The binder, a nanobody, covers a patch of helices and loops on a DUF4326 domain-containing protein from Micromonospora. This surface mixes aromatic and small nonpolar side chains with many aspartates and glutamates. All structures and binding effects described here are predictions, and none has been measured.

Target sequence: MTATTTLPKRIQRRRVKGWRKPANTVIVDRTSHYGNPFKIADAIANGFADNEHDARKACLTAFDEWLDGEDDYSSVEPERRQRILDDLHLLAGKDLACPCAPGDPCHGDSLILRAAHLVVKAVTA

Starting nanobody, the initial working design: QLQLVESGGGLVQAGGSMRLSCAASRNIIRFWVGWHRQAPGKQRELVAKIVGERTDYADSVKGRFTISRDNTKNTVYLQMNSLKVEDTAVYYCAAQPGPKSDPYWGQGTQVTVSS

Computed backbone of the complex, before any changes:
């Protein structure tokens, strides 16, 4: 048994000819309902961040607060939020693909952890 | 929930000064906070905003208005100097917690500049 077969990871989705989704992988960018609704360009345009790095952090913070159900985000895509929560169990044990570069803050990392925590709660219940 | 309460409006002569306050019911240090105004028959317009240490102003008020905040009091201020009759409006404070969130609005405070 190897650690890579038991520990999900984030995979960079490449927009190059010949790239194919690996086995046991779910795409979580904005082409799916798992995408982060908080866009970097909007965060910069609206003044929440001055640069891409800080915007990524702001959008990830907003994503986590949104999934946690913070009242401040209660009007943001509530049906999609619920759909993510309903489908979170489907992400357990799977690698998640998004365009984010390795090492960048990314909602995919949050989804990996949330799916893992869901499995732990089900086993200990 | 966030409550915003504007104060400091009233009647002032042209050339005068006035300071508006926007008191928030909780910490808004990470929020986008702006002052908007709406004159009778006109669309609401943003006149000043602050996020972190960044400030920005509408051209019509640059050099006359200053937005600032005191995070220990959860309060944002608009200092208005060299007031003109065309600055007459209801002034609204708005605060937005993050990208795409709906803004919270105060009820507004009337500013009337007489000639």
């Amino acid at each position: 048994m190897t650690a890579t077969t038991t520990l999900p990871k984030r995979i960079q989705r490449r927009r190059v000819k010949g790239w194919r989704k690996p086995a046991n992988t779910v795409i979580v960018d904005r082409t799916s309902h798992y995408g982060n609704p908080f866009k970097i360009a909007d965060a910069i345009a609206n003044g929440f961040a001055d640069n891409e790095h800080d915007a990524r952090k702001a959008c990830l913070t907003a994503f986590d607060e949104w999934l946690d159900g913070e009242d401040d985000y209660s009007s943001v895509e509530p049906e999609r939020r619920q759909r993510i929560l309903d489908d979170l169990h489907l992400l357990a044990g799977k690698d998640l693909a998004c365009p984010c570069a390795p090492g960048d803050p990314c909602h995919g990392d949050s989804l990996i952890l949330r799916a893992a925590h869901l499995v732990v709660k089900a086993v200990t219940a | 929930q966030l409550q915003l309460v504007e104060s400091g409006g009233g009647l002032v002569q042209a050339g005068g000064s006035m300071r508006l306050s926007c008191a928030a019911s909780r910490n808004i240090i990470r929020f986008w906070v702006g002052w908007h105004r709406q004159a009778p028959g006109k669309q609401r317009e943003l006149v000043a905003k602050i996020v972190g240490e960044r400030t920005d102003y509408a051209d019509s008020v640059k050099g006359r208005f200053t937005i600032s905040r005191d995070n220990t009091k959860n309060t944002v201020y608009l200092q208005m100097n060299s007031l003109k009759v065309e600055d007459t409006a209801v002034y609204y404070c708005a605060a937005q917690p993050g990208p795409k969130s709906d803004p919270y609005w105060g009820q507004g405070t009337q500013v009337t500049v007489s000639s």

Residues are numbered sequentially along each chain, without an antibody numbering scheme.

Tyrosine in place of Phe31, in CDR1, is inferior by the score. The phenylalanine only grazes the target's Asp72, and the variant cannot be placed reliably on the target. So slight a contact does not explain the cost of an added hydroxyl.

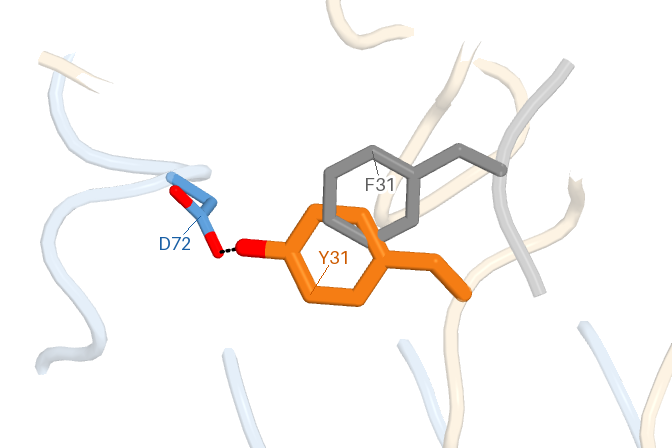
Tyrosine (orange) in place of Phe31 (gray), with the target's Asp72 (blue). Here and below, any dashes link polar atoms that lie close in one sampled model; some don't hold up in repeat predictions, and the text doesn't count them.

With isoleucine in place of Tyr104, in CDR3, the design is inferior by the score. Tyrosine hydrogen-bonds to the target's Asp72, which an isoleucine side chain cannot do. That loss may be the cause, though the variant's binding position is uncertain.

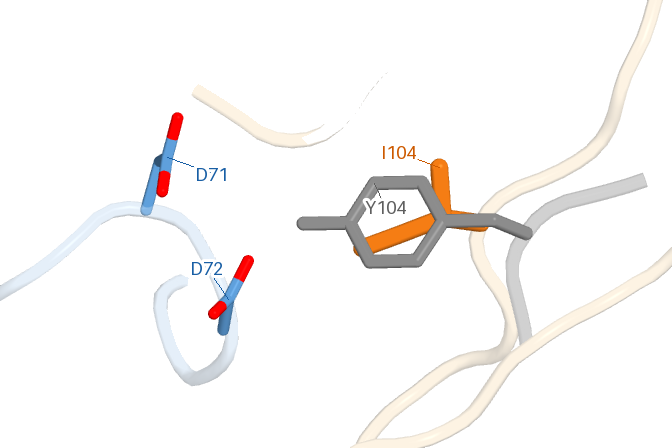
Isoleucine in place of Tyr104, beside target residues Asp71 and Asp72.

Glycine in place of Ser101, in CDR3, also proves inferior by the score. Serine rests against the target's Tyr73, whereas the glycine design has no dependable pose. Removing the side chain may both give up that contact and loosen the loop.

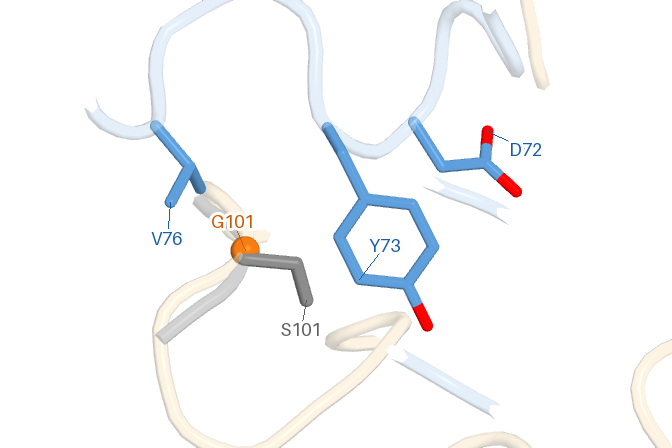
Glycine in place of Ser101, with the target's Asp72, Tyr73 and Val76.

Glutamine in place of Arg54, in CDR2, gives an inferior design by the score. Arginine lies along the target's Asp50, forms a salt bridge with it and hydrogen-bonds to the target backbone at Gly47. Shorter, neutral glutamine cannot supply the charge pairing, a plausible reason, although its own contacts are unresolved.

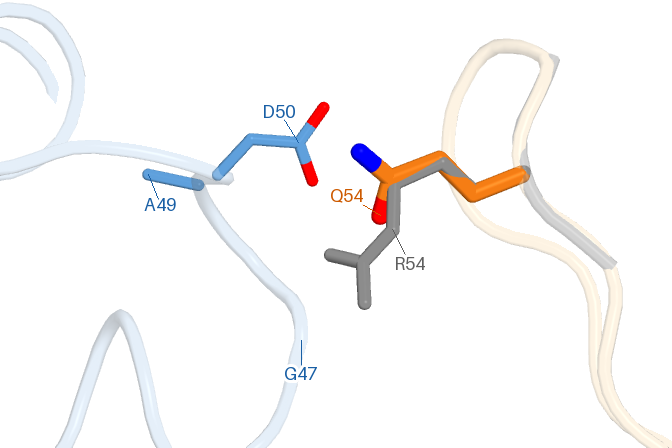
Glutamine in place of Arg54, laid onto the earlier design's pose, with the target's Gly47, Ala49 and Asp50.

Valine in place of Tyr104 is inferior by the score. Like isoleucine, it has no group to replace the hydrogen bond to the target's Asp72, and it yields no trustworthy pose. The starting sequence remains the working design.

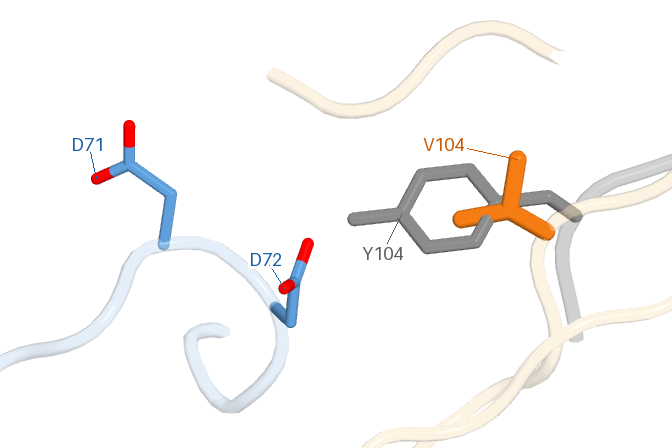
Valine in place of Tyr104, near the target's Asp71 and Asp72.

Phenylalanine in place of Gly98, in CDR3, is superior by the score and enters the working design. Glycine merely brushes the target's Phe48 and Tyr73, while the new ring settles against target residues Phe38, Ala43, Ala58, Cys59 and Ala62. Filling this nonpolar hollow probably accounts for the gain. The loop's other contacts shift: Pro97 reaches the target's Tyr73, and Pro99 its Asp42 and Asn46. In exchange, Gln96 and Ser101 draw away from target Phe48 and Tyr73 respectively, and Lys100 loses its hydrogen bond to the target backbone at Pro37.

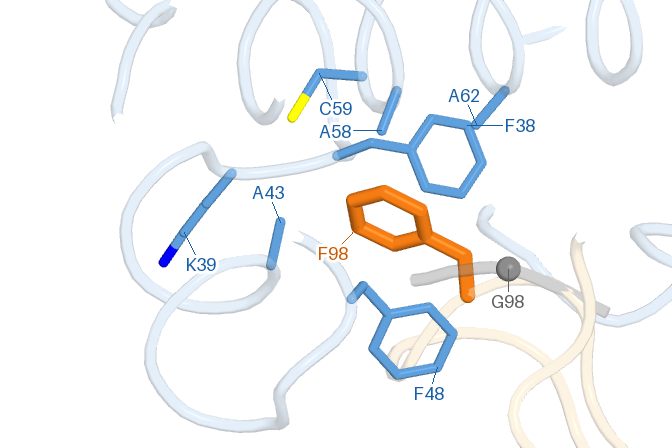
Phenylalanine in place of Gly98, among target residues including Phe38, Ala43, Ala58, Cys59 and Ala62.

A design combining proline in place of Arg30, aspartate in place of Gln96 and isoleucine in place of Tyr104 is far inferior by the score. It has no reliable pose. The substitutions remove the side chains that form CDR1's salt bridge to target Glu65 and a CDR3 hydrogen bond to target Asp72. Position 96, previously just touching target Phe48, also brings a negative charge toward an acidic surface. Their shares of the loss cannot be separated.

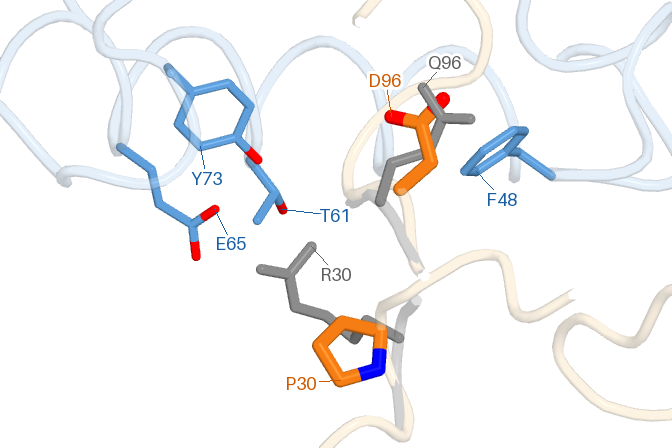
Proline in place of Arg30 and aspartate in place of Gln96, laid onto the earlier design's pose, with the target's Phe48, Thr61, Glu65 and Tyr73.

Phenylalanine in place of Val51, in CDR2, is inferior by the score. Valine touches both Gly47 and Phe48 of the target, but the ring meets only Phe48, suggesting a poorer fit in these surroundings.

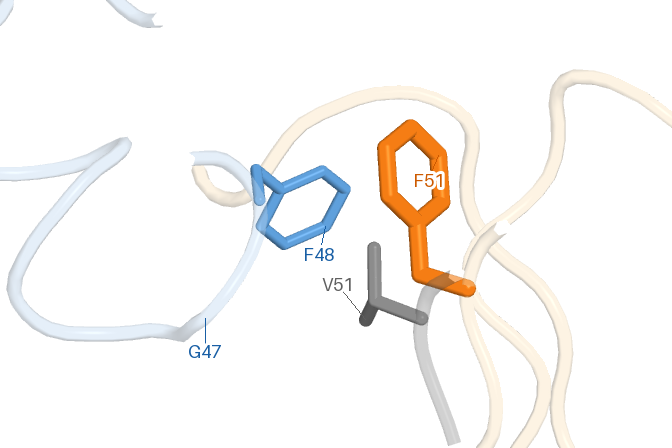
Phenylalanine in place of Val51, with the target's Gly47 and Phe48.

Methionine in place of Trp32, in CDR1, makes the design far superior by the score and is carried forward. Both side chains lie against the target's Phe48, but the binder's Phe98 now reaches that ring too, while losing target Ala43. A slimmer, flexible side chain may let its neighbours close around Phe48, though the change in contacts is modest for such a gain.

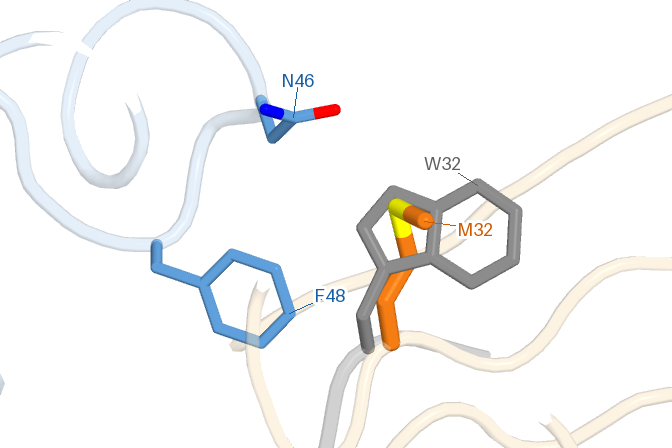
Methionine in place of Trp32, beside the target's Asn46 and Phe48.

With leucine in place of Pro97, in CDR3, the result is far inferior by the score. Leucine keeps proline's contact with target Asp72 and adds target Tyr73, while the binder's Arg54 loses its hydrogen bond to the target backbone at Gly47. The local contacts do not explain the drop, but the loss in CDR2 may signal a shift in how the binder sits.

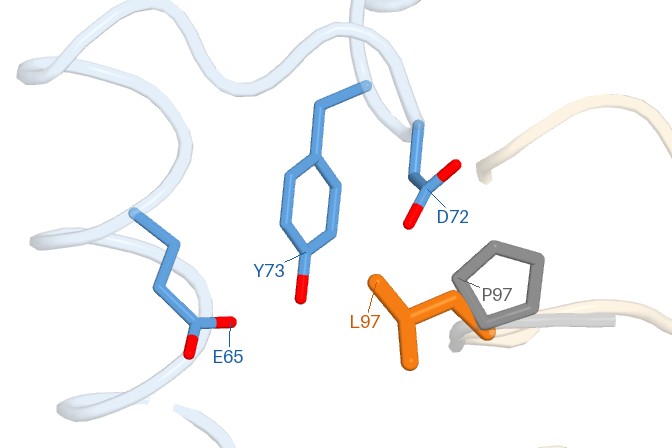
Leucine in place of Pro97, with target residues Glu65, Asp72 and Tyr73.

Together, phenylalanine in place of Val51, leucine in place of Pro97 and alanine in place of Ser101 are superior by the score, and all join the working design. As before, Phe51 touches target Phe48 without Gly47, and Leu97 spans target Asp72 and Tyr73. Ala101 sits against that tyrosine, which serine only skimmed. Elsewhere, Met32 gains target Gly47, Gln96 regains target Phe48, and Lys49 hydrogen-bonds to the target backbone at Asn46. Pro99 leaves that asparagine, and Arg54 stops pressing on target Gly47 but keeps its hydrogen bond.

The phenylalanine and leucine were each inferior alone, so their effects appear to depend on context. Alanine cannot be given the credit: it is untested alone, and the earlier Phe51 design still carried Trp32.

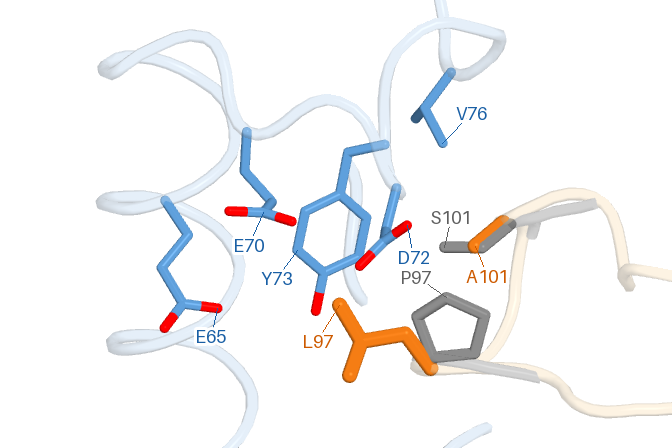
Leucine in place of Pro97 and alanine in place of Ser101, with target residues including Asp72, Tyr73 and Val76.

Tryptophan in place of Phe51 is far inferior by the score. Either ring contacts the target's Phe48, but now Arg54 loses its hydrogen bond to target Gly47 and Phe98 loses target Tyr73. The larger ring may push the binder out of its seat.

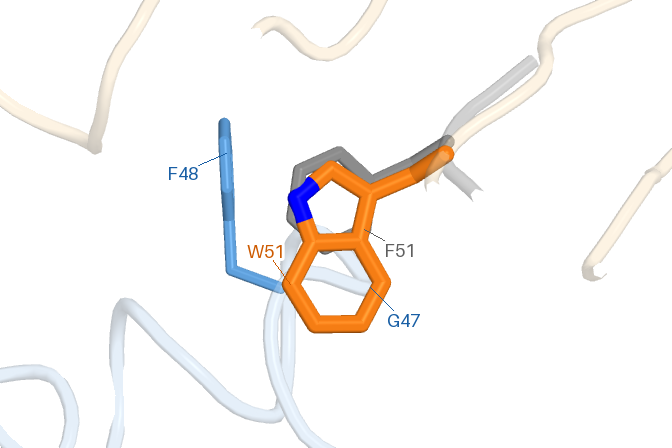
Tryptophan in place of Phe51, next to the target's Gly47 and Phe48.

Arginine in place of Met32, lysine in place of Arg54 and asparagine in place of Phe98 make a design that is inferior by the score. Arg32 stays on target Phe48 and bonds to the target backbone at Asn46, which Lys49 releases. Lys54 scarcely reaches target Asp50, lacking arginine's salt bridge and hydrogen bond, and Asn98 retains only target Phe38 from the ring's broad footprint. Ala101 also loses target Tyr73. New contacts from Phe51 to target Ala49 and Pro99 to target Asn46 apparently do not compensate, and the design alone cannot show which substitution costs most.

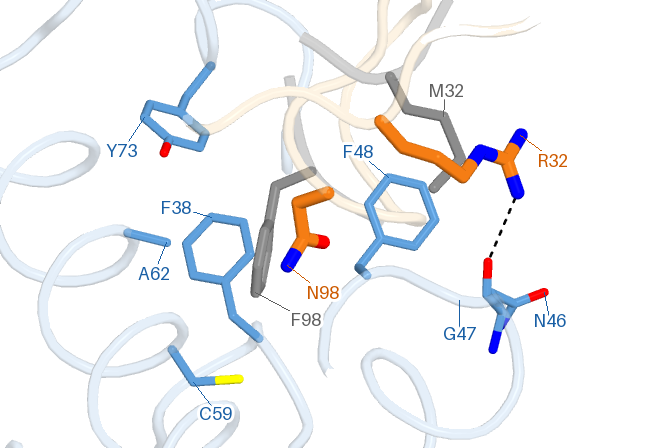
Asparagine in place of Phe98 and arginine in place of Met32, with target residues including Phe38, Asn46, Phe48 and Tyr73.

On its own, arginine in place of Met32 is inferior by the score. It keeps target Phe48, gives up target Gly47 and again takes over the Asn46 backbone bond from the binder's Lys49. That bond is merely exchanged, and a charged group probably suits this spot less well than nonpolar methionine.

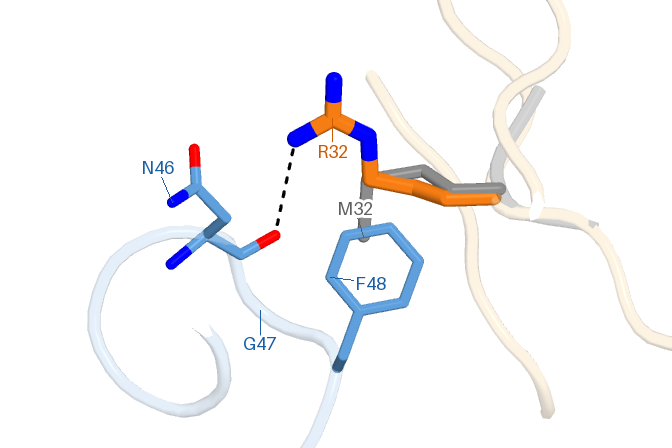
Arginine in place of Met32, with the target's Asn46, Gly47 and Phe48.

Aspartate in place of Leu97 leaves the design far inferior by the score. Leucine lies against the target's Asp72 and Tyr73, while the variant has no convincing placement. Repulsion from Asp72 and the loss of nonpolar contact are likely causes.

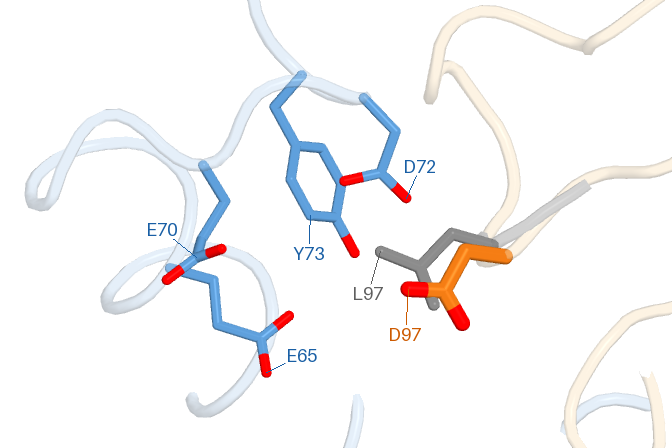
Aspartate in place of Leu97, near target residues Glu65, Glu70, Asp72 and Tyr73.

Isoleucine in place of Phe51 is inferior by the score. It adds target Gly47 to the Phe48 contact, and Pro99 recovers target Asn46. However, Lys49 loses its bond to that asparagine, Gln96 loses target Phe48 and Phe98 loses target Tyr73. In this background, phenylalanine seems to support the wider interface better.

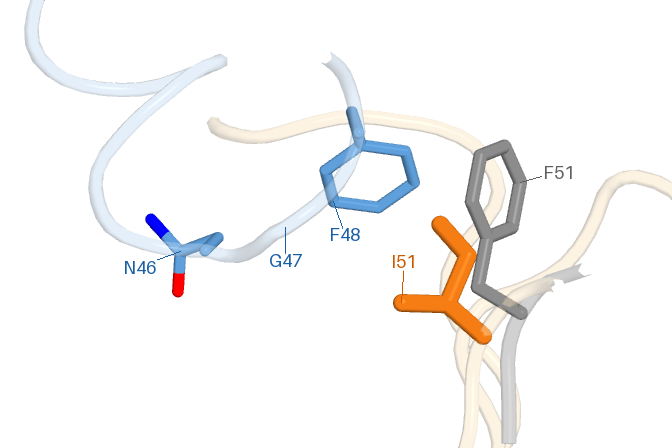
Isoleucine in place of Phe51, with the target's Asn46, Gly47 and Phe48.

Valine in place of Tyr104, made in the current working design, is far inferior by the score. Tyrosine both leans on and hydrogen-bonds to target Asp72, which valine hardly reaches. Gln96 and Phe98 lose target Phe48, and Phe98 also loses target Tyr73. Gains include a salt bridge from Arg26 to target Glu70 and a backbone hydrogen bond between Asp102 and target Asp72, but these seem not to replace the tyrosine's anchoring.

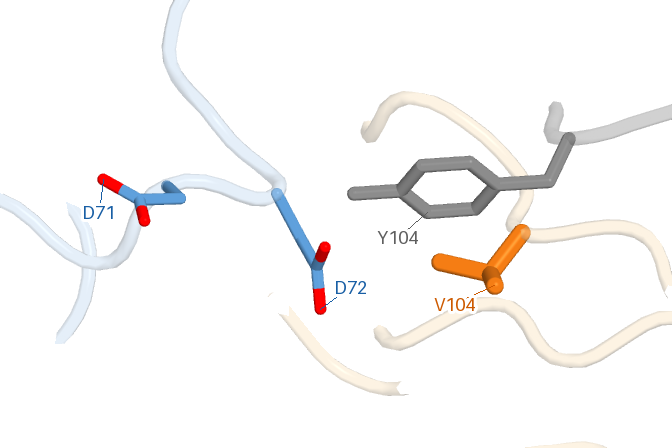
Valine in place of Tyr104, beside target residues Asp71 and Asp72.

Glutamate in place of Asp102, in CDR3, is about level by the score, and the working design keeps aspartate. Aspartate touches and hydrogen-bonds to the target's Ser75, whereas the longer glutamate makes only glancing contact. This suggests that the bond contributes little.

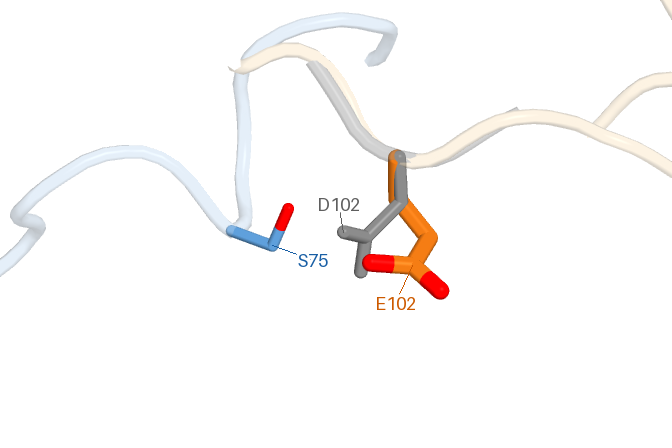
Glutamate in place of Asp102, with the target's Ser75.

The best design overall carries Met32, Phe51, Leu97, Phe98 and Ala101. It is far superior to the start by the score, and its interface is predicted with confidence.

Its sequence: QLQLVESGGGLVQAGGSMRLSCAASRNIIRFMVGWHRQAPGKQRELVAKIFGERTDYADSVKGRFTISRDNTKNTVYLQMNSLKVEDTAVYYCAAQLFPKADPYWGQGTQVTVSS

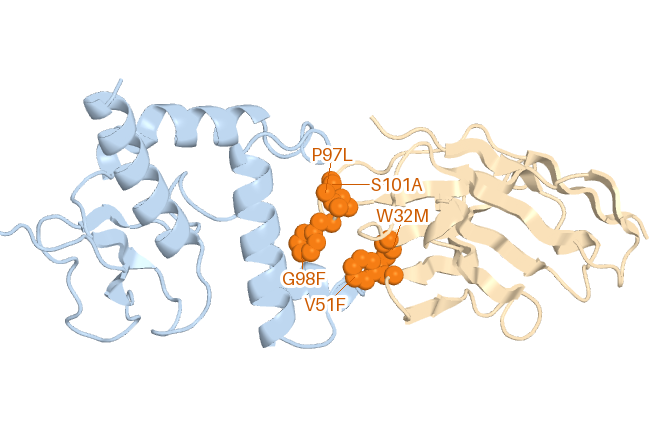
The whole final complex, with the target pale blue, the binder pale orange and the side chains that differ from the start as orange spheres.

Against this target, the predictions favor a nonpolar centre with polar anchors around it. In the binder, that means phenylalanine at 98 for the hollow by target Phe38, and flexible methionine at 32 against target Phe48. Phe51, Leu97 and Ala101 are favored as a set, covering target Phe48 and Tyr73. Around them, Tyr104 is preferred for target Asp72, Arg54 for target Asp50 and the Gly47 backbone, and phenylalanine over tyrosine at binder position 31. The binder's Arg26, Arg30 and Lys100 pair with target Asp72, Glu65 and Glu77, though none is tested alone, and position 102 accepts either acidic side chain.

The predictions disfavor aspartate at binder position 97, tryptophan at 32 or 51, arginine at 32, glycine at 98 or 101, and branched aliphatic side chains at 104. They also favor judging each substitution across the whole interface, since a contact gained locally can come with losses in another loop.